User: The target is a Hedgehog/Intein (Hint) domain-containing protein from Salinarimonas soli, possibly just one domain of it.

Target sequence: MAPVPALPDLRALPLMDSLLPGHALHLITDGASWPHLCPGEFAVIDTADRVPAVGELFVIEWSSGRREVVETYLLRRSPRADGSIPWAVAPFNRPRSLAELAEWREAGRPMVTSEGPFRPERLSEKLVGRVAGIFAPAFDPSLKRVGPEAE

Starting 92-residue minibinder: MKKLSKKELKKLIQEFLDEYADDGEQPAIEFDYNDDGSVTAYFNGREIEFYPNNDEDIKELLKVIGEAYEPKSAKRLKKKLKKLFKKIKKKI

Folding the sequences together gives this model.
């Protein structure tokens, strides 16, 4: 099955009602991954999948021990001397153009930091795992699920 | 004053990117190289064009970086960029 693009359709992450072996939970506490992940939700993390992929969401652990959800992407304008293209990470919820940056600043929103450059193996060492979905256990069948098919 | 070729300038900046860090715990920055010898820096959704041998352009670039990032993050990037631009000026 082809992966859903992270941007154009705003396809929600799958709702997952159980936790598979090798998966972990990560509590979302801010808007940095909106609209894919909202505060109060638990991201399901596939800890076996730590290879960066363009436009995908991962939990990263910094040297400080702090964890956050980031989008992994390539710095295509800045190849290294050997021709390889380094990786970077940033919150998914960020301005993506000069026009959006201007709107962001005018609204008084805090500036977003991109971190990098990484060689892929160095980035993989920091990745906890890929965001595979949103944990939504089925405690009551009448509960509305948060996601792409919210009723 | 001397003028580095676009190829020489690109090589120096690529060497900087190789030395900058492989650990990635600093602000990301990208560069495009213009035919007139200027460079366009891209960072945090901003772009700024500068001439690497122009002290006022460099001062403005470092100021904008300081405004774009948290002070701790900006300090590390600015320190490394100052070293890069000193190296470039030695070649001019």
């Amino acid at each position: 099955m082809a992966p859903v693009p992270a941007l154009p359709d705003l396809r929600a992450l799958p709702l997952m009602d159980s936790l598979l072996p090798g998966h972990a939970l990560h509590l979302i506490t801010d808007g940095a991954s909106w609209p894919h992940l909202c505060p109060g939700e638990f991201a399901v993390i596939d800890t076996a999948d730590r290879v960066p992929a363009v436009g995908e969401l991962f939990v990263i652990e910094w040297s400080s021990g702090r964890r956050e959800v980031v989008e992994t992407y390539l710095l295509r304008r800045s190849p290294r001397a050997d021709g390889s293209i380094p990786w970077a990470v940033a919150p998914f919820n960020r301005p993506r153009s000069l026009a959006e940056l201007a709107e962001w600043r005018e609204a008084g929103r805090p500036m977003v930091t991109s971190e990098g450059p990484f060689r892929p193996e160095r980035l993989s060492e920091k990745l906890v795992g890929r965001v595979a979905g949103i944990f939504a256990p089925a405690f009551d069948p009448s509960l509305k699920r948060v996601g792409p098919e919210a009723e | 004053m001397k003028k580095l070729s676009k190829k020489e300038l690109k090589k120096l900046i690529q060497e900087f990117l190789d030395e900058y860090a492989d650990d990635g715990e600093q602000p990301a920055i990208e560069f495009d190289y213009n035919d007139d010898g200027s460079v366009t820096a891209y960072f945090n959704g901003r772009e700024i064009e500068f001439y690497p041998n122009n002290d006022e352009d460099i001062k403005e670039l470092l100021k904008v970086i300081g405004e774009a990032y948290e002070p701790k993050s900006a300090k590390r990037l600015k320190k490394k960029l100052k070293k890069l631009f000193k190296k470039i000026k030695k070649k001019i």

Where is the site?

Reply: It lies mostly on target loops, around Leu75–Ala81, Arg94–Ser97 and Met111–Arg119, with Leu98, Leu101 and Arg105 on a helix. All structures and outcomes here are a model's predictions, likely but untested by experiment.

User: What does the binder edit Gln26→His do? The glutamine's backbone hydrogen-bonds to target Glu115 and Gly116.

Reply: Predicted binding is essentially unchanged, so the starting design remains the parent sequence, the best so far and the base for further edits. Histidine keeps both bonds, probably because they need only its backbone.

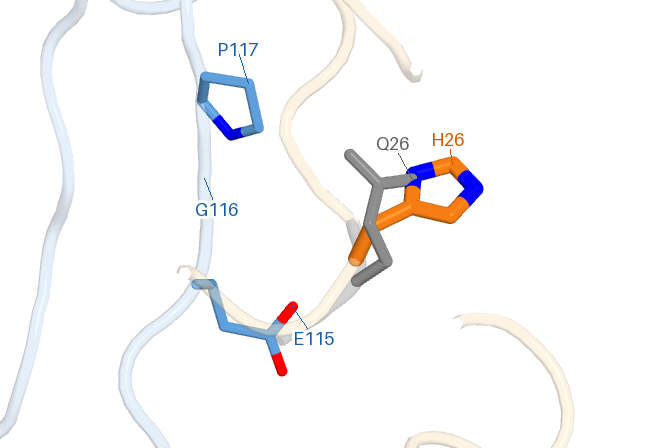
Gln26→His beside Glu115, Gly116 and Pro117, with the old side chain gray, the new one orange and target residues blue. Throughout, dashed lines are the polar contacts of just the one model drawn; the text counts only contacts that most of the models share.

User: And Glu25→Arg? This loop glutamate touches target Trp62, hydrogen-bonds to Ser63 and forms a salt bridge with Lys126.

Reply: It is predicted to weaken binding and is dropped. No reliable bound structure emerges, but reversing the charge plausibly turns attraction to Lys126 into repulsion.

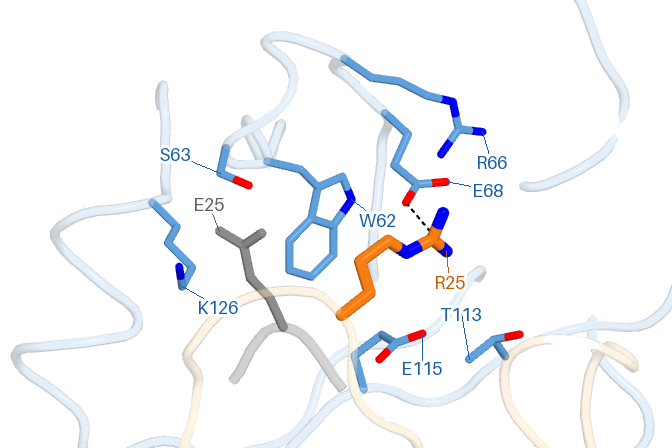
Glu25→Arg near target Trp62, Ser63 and Lys126.

User: Asn44, in a binder loop, hydrogen-bonds to the backbone of target Val112. What about Asn44→Lys?

Reply: This variant is predicted to weaken binding greatly and is discarded. Its placement is uncertain; a long, positive side chain may suit this arginine-rich site poorly.

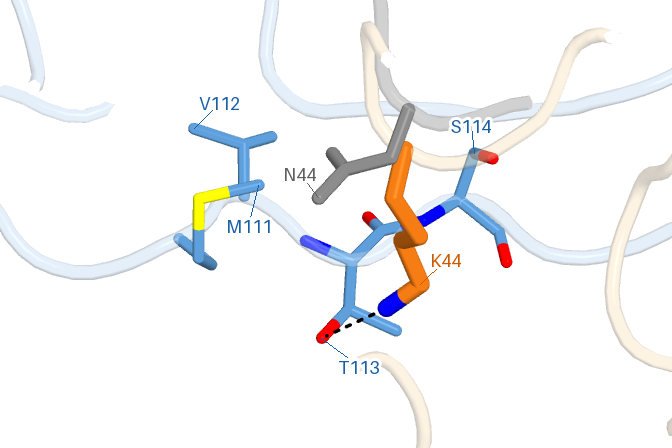
Asn44→Lys near target Met111 through Ser114.

User: Glu30, on the binder's first strand, rests against target Leu75, Arg77 and Ser78 and hydrogen-bonds to the Arg76 and Arg77 backbones. How does Glu30→Lys fare?

Reply: It is predicted to weaken binding sharply, so glutamate stays. The model finds no convincing complex. Lysine presumably cannot accept those hydrogen bonds, and it brings positive charge beside two arginines.

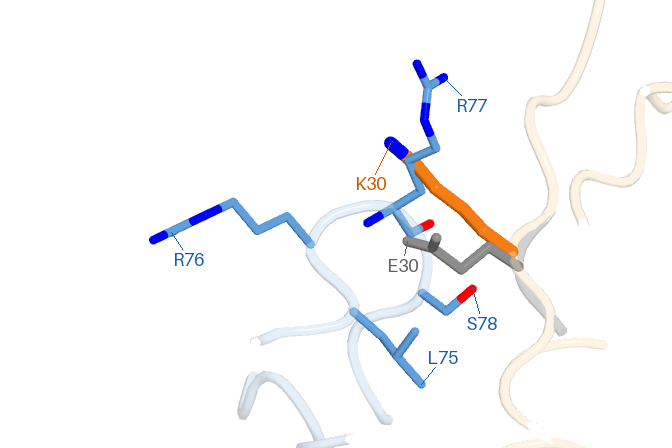
Glu30→Lys overlaid on the earlier pose, beside target Leu75 through Ser78.

User: What about Arg46→Phe, on the third strand? The arginine contacts target Leu101 and sits near the like-charged Arg105.

Reply: The edit is predicted to strengthen binding greatly, and this becomes the parent sequence. The ring lies against target Pro95, Arg96, Ser97, Leu98 and Leu101, while binder Glu67 now touches Arg105. Covering a partly greasy patch and removing repulsion probably both help.

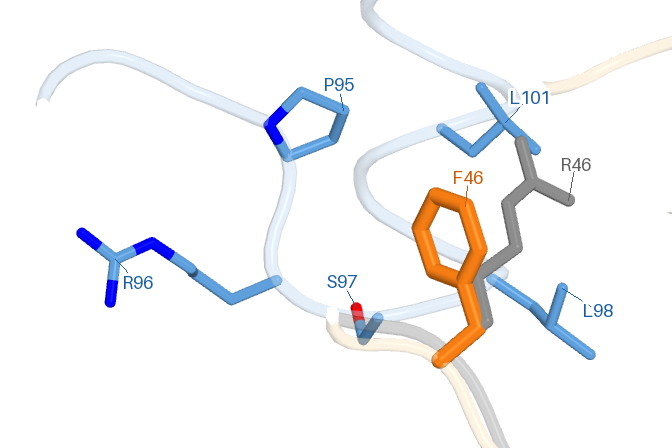
Arg46→Phe beside target Pro95 through Leu98 and Leu101, with the old binder overlaid on the new pose.

User: Suppose Glu25→Ser, Ala68→Leu and Tyr69→Leu come together. Glu25 engages target Trp62, Ser63 and Lys126, Ala68 touches Leu101, and Tyr69 touches Thr113.

Reply: Together they are predicted to weaken binding severely, and none is kept. With three edits and no trustworthy structure, the cause cannot be isolated.

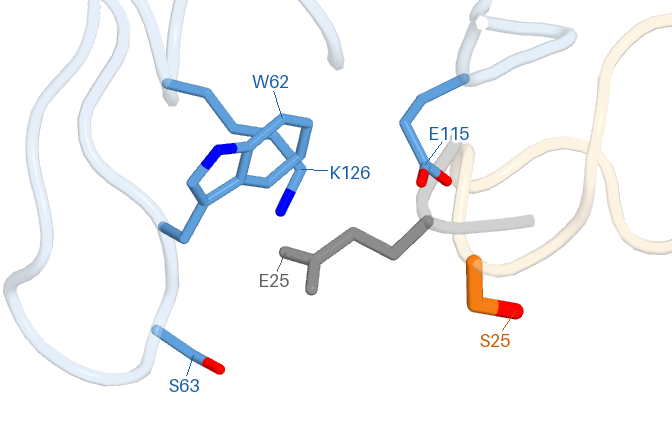
Glu25→Ser near target Trp62, Ser63 and Lys126.

User: Binder loop residue Ala21 only grazes target Pro117. What does Ala21→Met do?

Reply: It is predicted to weaken binding, so the parent sequence stands. Methionine does settle against Pro117, but binder Asp22 loses its backbone bond and packing with target Arg119, perhaps a greater cost.

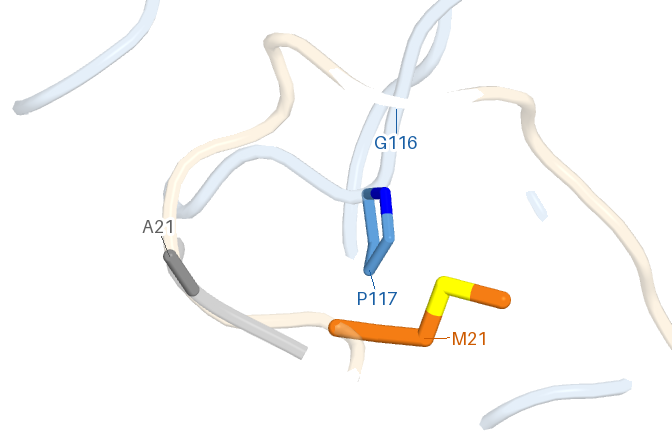
Ala21→Met beside target Gly116 and Pro117, with the old binder overlaid on the new pose.

User: And Phe46→Ile, where the ring spans target Pro95 through Leu98 and Leu101?

Reply: Isoleucine is predicted to strengthen binding and enters the parent sequence. It retains Ser97, Leu98 and Leu101, and binder Val64 now reaches Leu98. The smaller hydrophobic side chain may let the surfaces fit more closely.

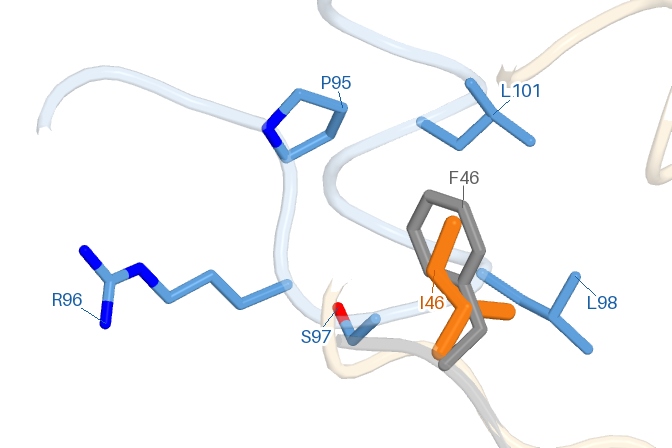
Phe46→Ile beside target Pro95 through Leu98 and Leu101.

User: Tyr20, in the binder's first helix, leans on target Pro117. How about Tyr20→Trp?

Reply: That is predicted to weaken binding and is set aside. Tryptophan still meets Pro117, but binder Glu30 loses its hydrogen bonds to target Ser78. Other contacts appear, so the bulkier ring may be shifting the interface.

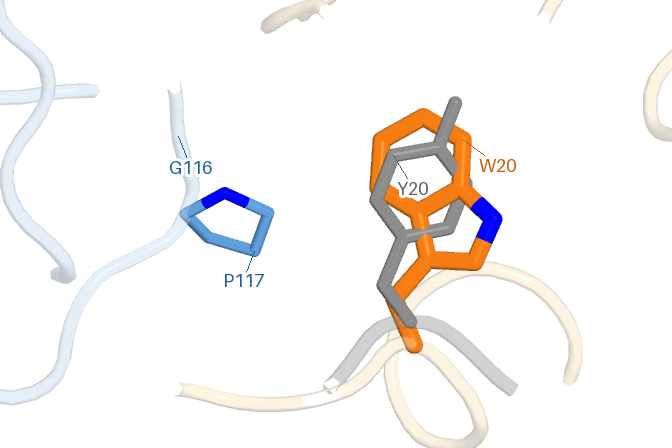
Tyr20→Trp beside target Gly116 and Pro117.

User: Binder Tyr69 now lies against target Thr113 and Ser114. What happens with Tyr69→Phe?

Reply: Removing the hydroxyl is predicted to weaken binding, so tyrosine remains. Phenylalanine touches only Thr113, suggesting the hydroxyl helps reach the polar Ser114.

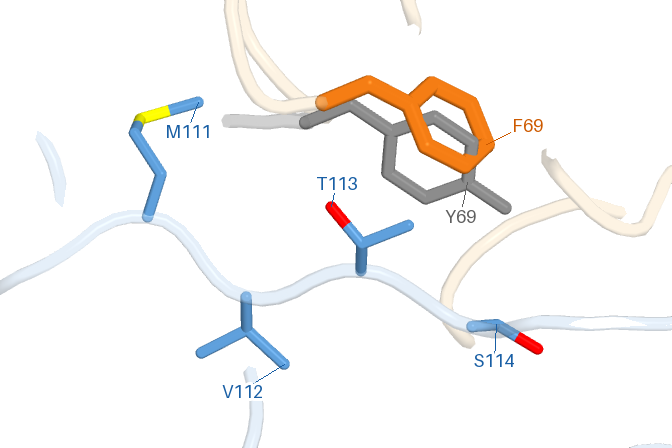
Tyr69→Phe beside target Met111 through Ser114.

User: Ser73, in the binder's third helix, touches and hydrogen-bonds to target Thr113. What about Ser73→Tyr?

Reply: The variant is predicted to weaken binding and is not adopted. Tyrosine trades the Thr113 hydrogen bond for one to Glu115, and binder Glu30 loses its bonds to Ser78. The added bulk may disturb the fit.

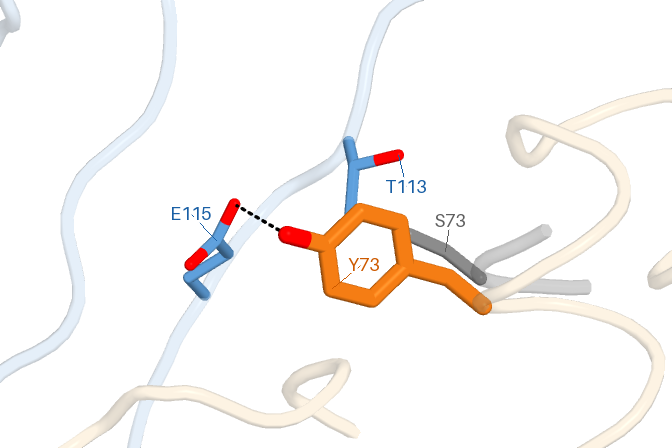
Ser73→Tyr beside target Thr113 and Glu115.

User: Consider Tyr20→Val, Asp22→Val and Glu70→Asp together. Tyr20 contacts target Pro117, Asp22 forms salt bridges with Arg80 and Arg119, and Glu70 touches Met111 and bonds through its backbone to Thr113.

Reply: The combination is predicted to weaken binding greatly and is dropped. Val20 hardly reaches Pro117, Val22 makes no lasting contact, and Asp70 bonds to Thr113 but leaves Met111. The lost salt bridges are plausible contributors, though no edit is isolated.

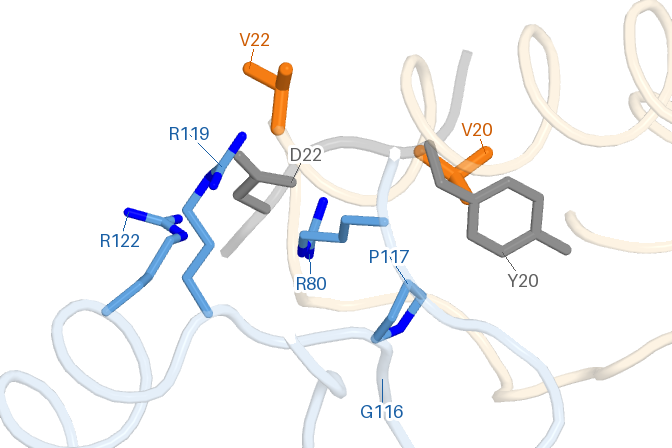
Asp22→Val and Tyr20→Val near target Arg80, Pro117, Arg119 and Arg122.

User: What about Glu30→Met? The glutamate now touches target Leu75 and Arg77 and hydrogen-bonds along Arg76 through Ser78.

Reply: Methionine is predicted to weaken binding, leaving the parent sequence unchanged. It contacts Leu75, Arg76, Pro86 and Pro117, but hydrophobic packing apparently cannot replace the carboxylate's hydrogen bonds.

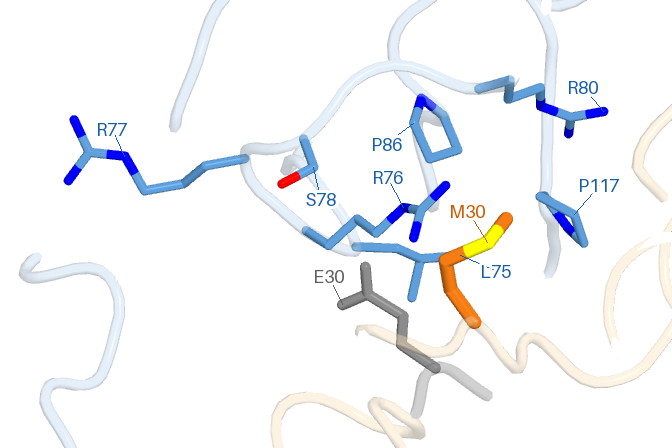
Glu30→Met near target Leu75 through Ser78, Pro86 and Pro117.

User: How do Ala21→Met, Gln26→Ile and Ala68→Leu fare together? Ala21 brushes target Arg80 and Pro117, Gln26 bonds to the Gly116 backbone, and Ala68 touches Leu101.

Reply: They are predicted to strengthen binding, and all three join the parent sequence. Met21 nestles among target Arg80, Pro86, Pro117, Phe118 and Arg119. Ile26 keeps the backbone-to-backbone bond with Gly116. Leu68 contacts Pro95, Leu101 and Val112, adding a backbone bond to Val112.

Broader hydrophobic packing probably outweighs binder Asp22's lost salt bridge with Arg80, but no single edit can take credit. Met21 and Leu68 each appear earlier in poorer variants, so context seems to matter.

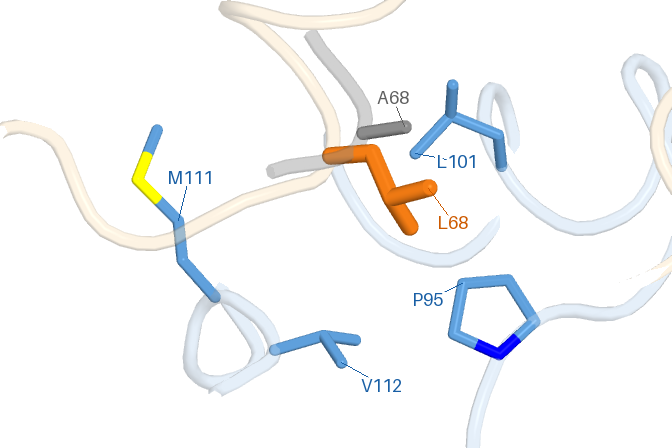
Ala68→Leu beside target Pro95, Leu101, Met111 and Val112.

User: And Glu30→Trp? Here the glutamate touches target Leu75, Arg77 and Ser78, hydrogen-bonding to the latter two.

Reply: It is predicted to weaken binding substantially and is discarded. The ring meets Leu75, Arg80, Pro86 and Pro117 without those bonds, and binder Leu17 and Tyr20 lose contacts. Like lysine and methionine, it probably cannot stand in for the carboxylate.

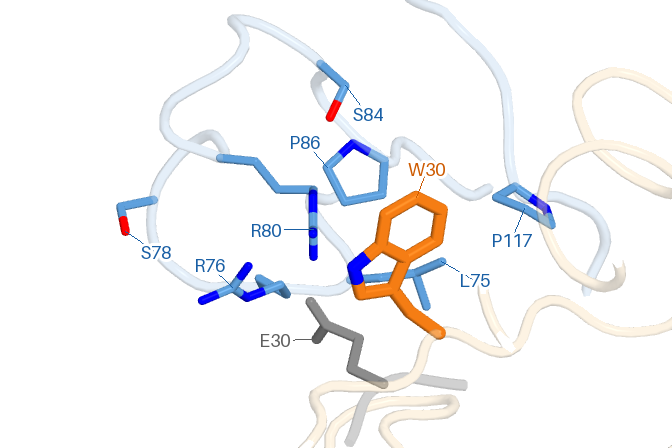
Glu30→Trp near target Leu75, Arg80, Pro86 and Pro117.

User: Binder Ile26 bonds backbone to backbone with target Gly116. What does Ile26→Lys do?

Reply: Lysine is predicted to weaken binding greatly, so isoleucine stays. The backbone keeps its Gly116 bond and adds one to Glu115, yet binder Met21 loses target Phe118 and Arg119. The added charge may unsettle this loop, though the contacts leave the cause unclear.

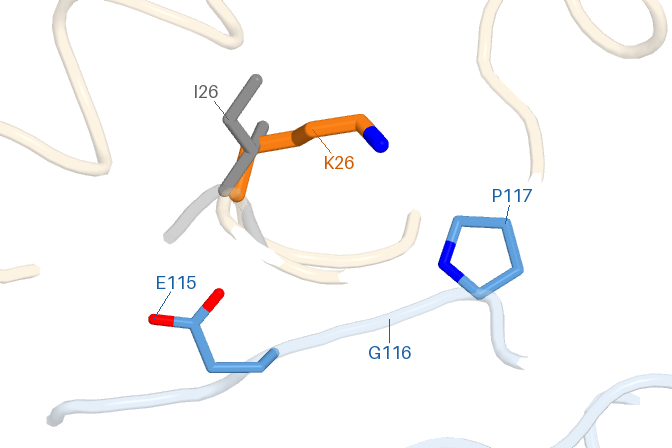
Ile26→Lys beside target Glu115, Gly116 and Pro117.

User: Which design is best overall?

Reply: The one carrying Ala21→Met, Gln26→Ile, Arg46→Ile and Ala68→Leu. It is predicted to bind far more strongly than the starting design, with a confidently modelled interface.

Final sequence: MKKLSKKELKKLIQEFLDEYMDDGEIPAIEFDYNDDGSVTAYFNGIEIEFYPNNDEDIKELLKVIGELYEPKSAKRLKKKLKKLFKKIKKKI

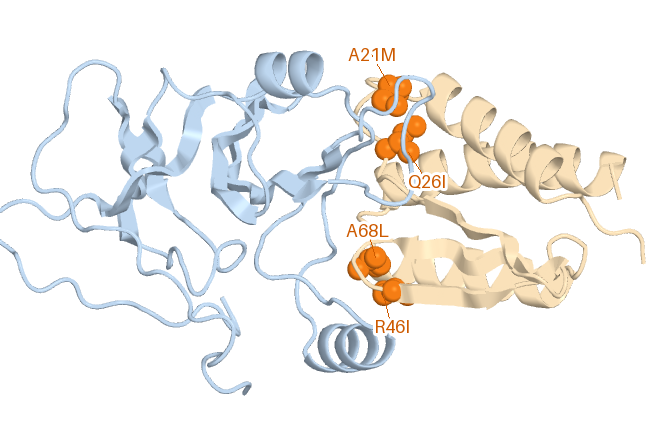
The final complex, with the target pale blue, the binder pale orange and side chains that differ from the start as orange spheres.

User: What does this target want from a binder?

Reply: The predictions favor a hydrophobic side chain at binder position 46, isoleucine over phenylalanine, against target Leu98 and Leu101. As a set, they favor Met21 by target Pro117 and Phe118, Ile26 bonding through its backbone to Gly116, and Leu68 by Pro95 and Val112.

They also favor keeping polar anchors: binder Glu30 at target Arg77 and Ser78, Glu25 at Ser63, Asn44 near Arg94 and Pro95, and probably Asp22 at Arg119. Tyrosine suits binder positions 20 and 69.

They argue against positive side chains at binder positions 25, 26, 30, 44 and 46, larger side chains at 20 and 73, and trading Glu30's hydrogen bonds for hydrophobic contact.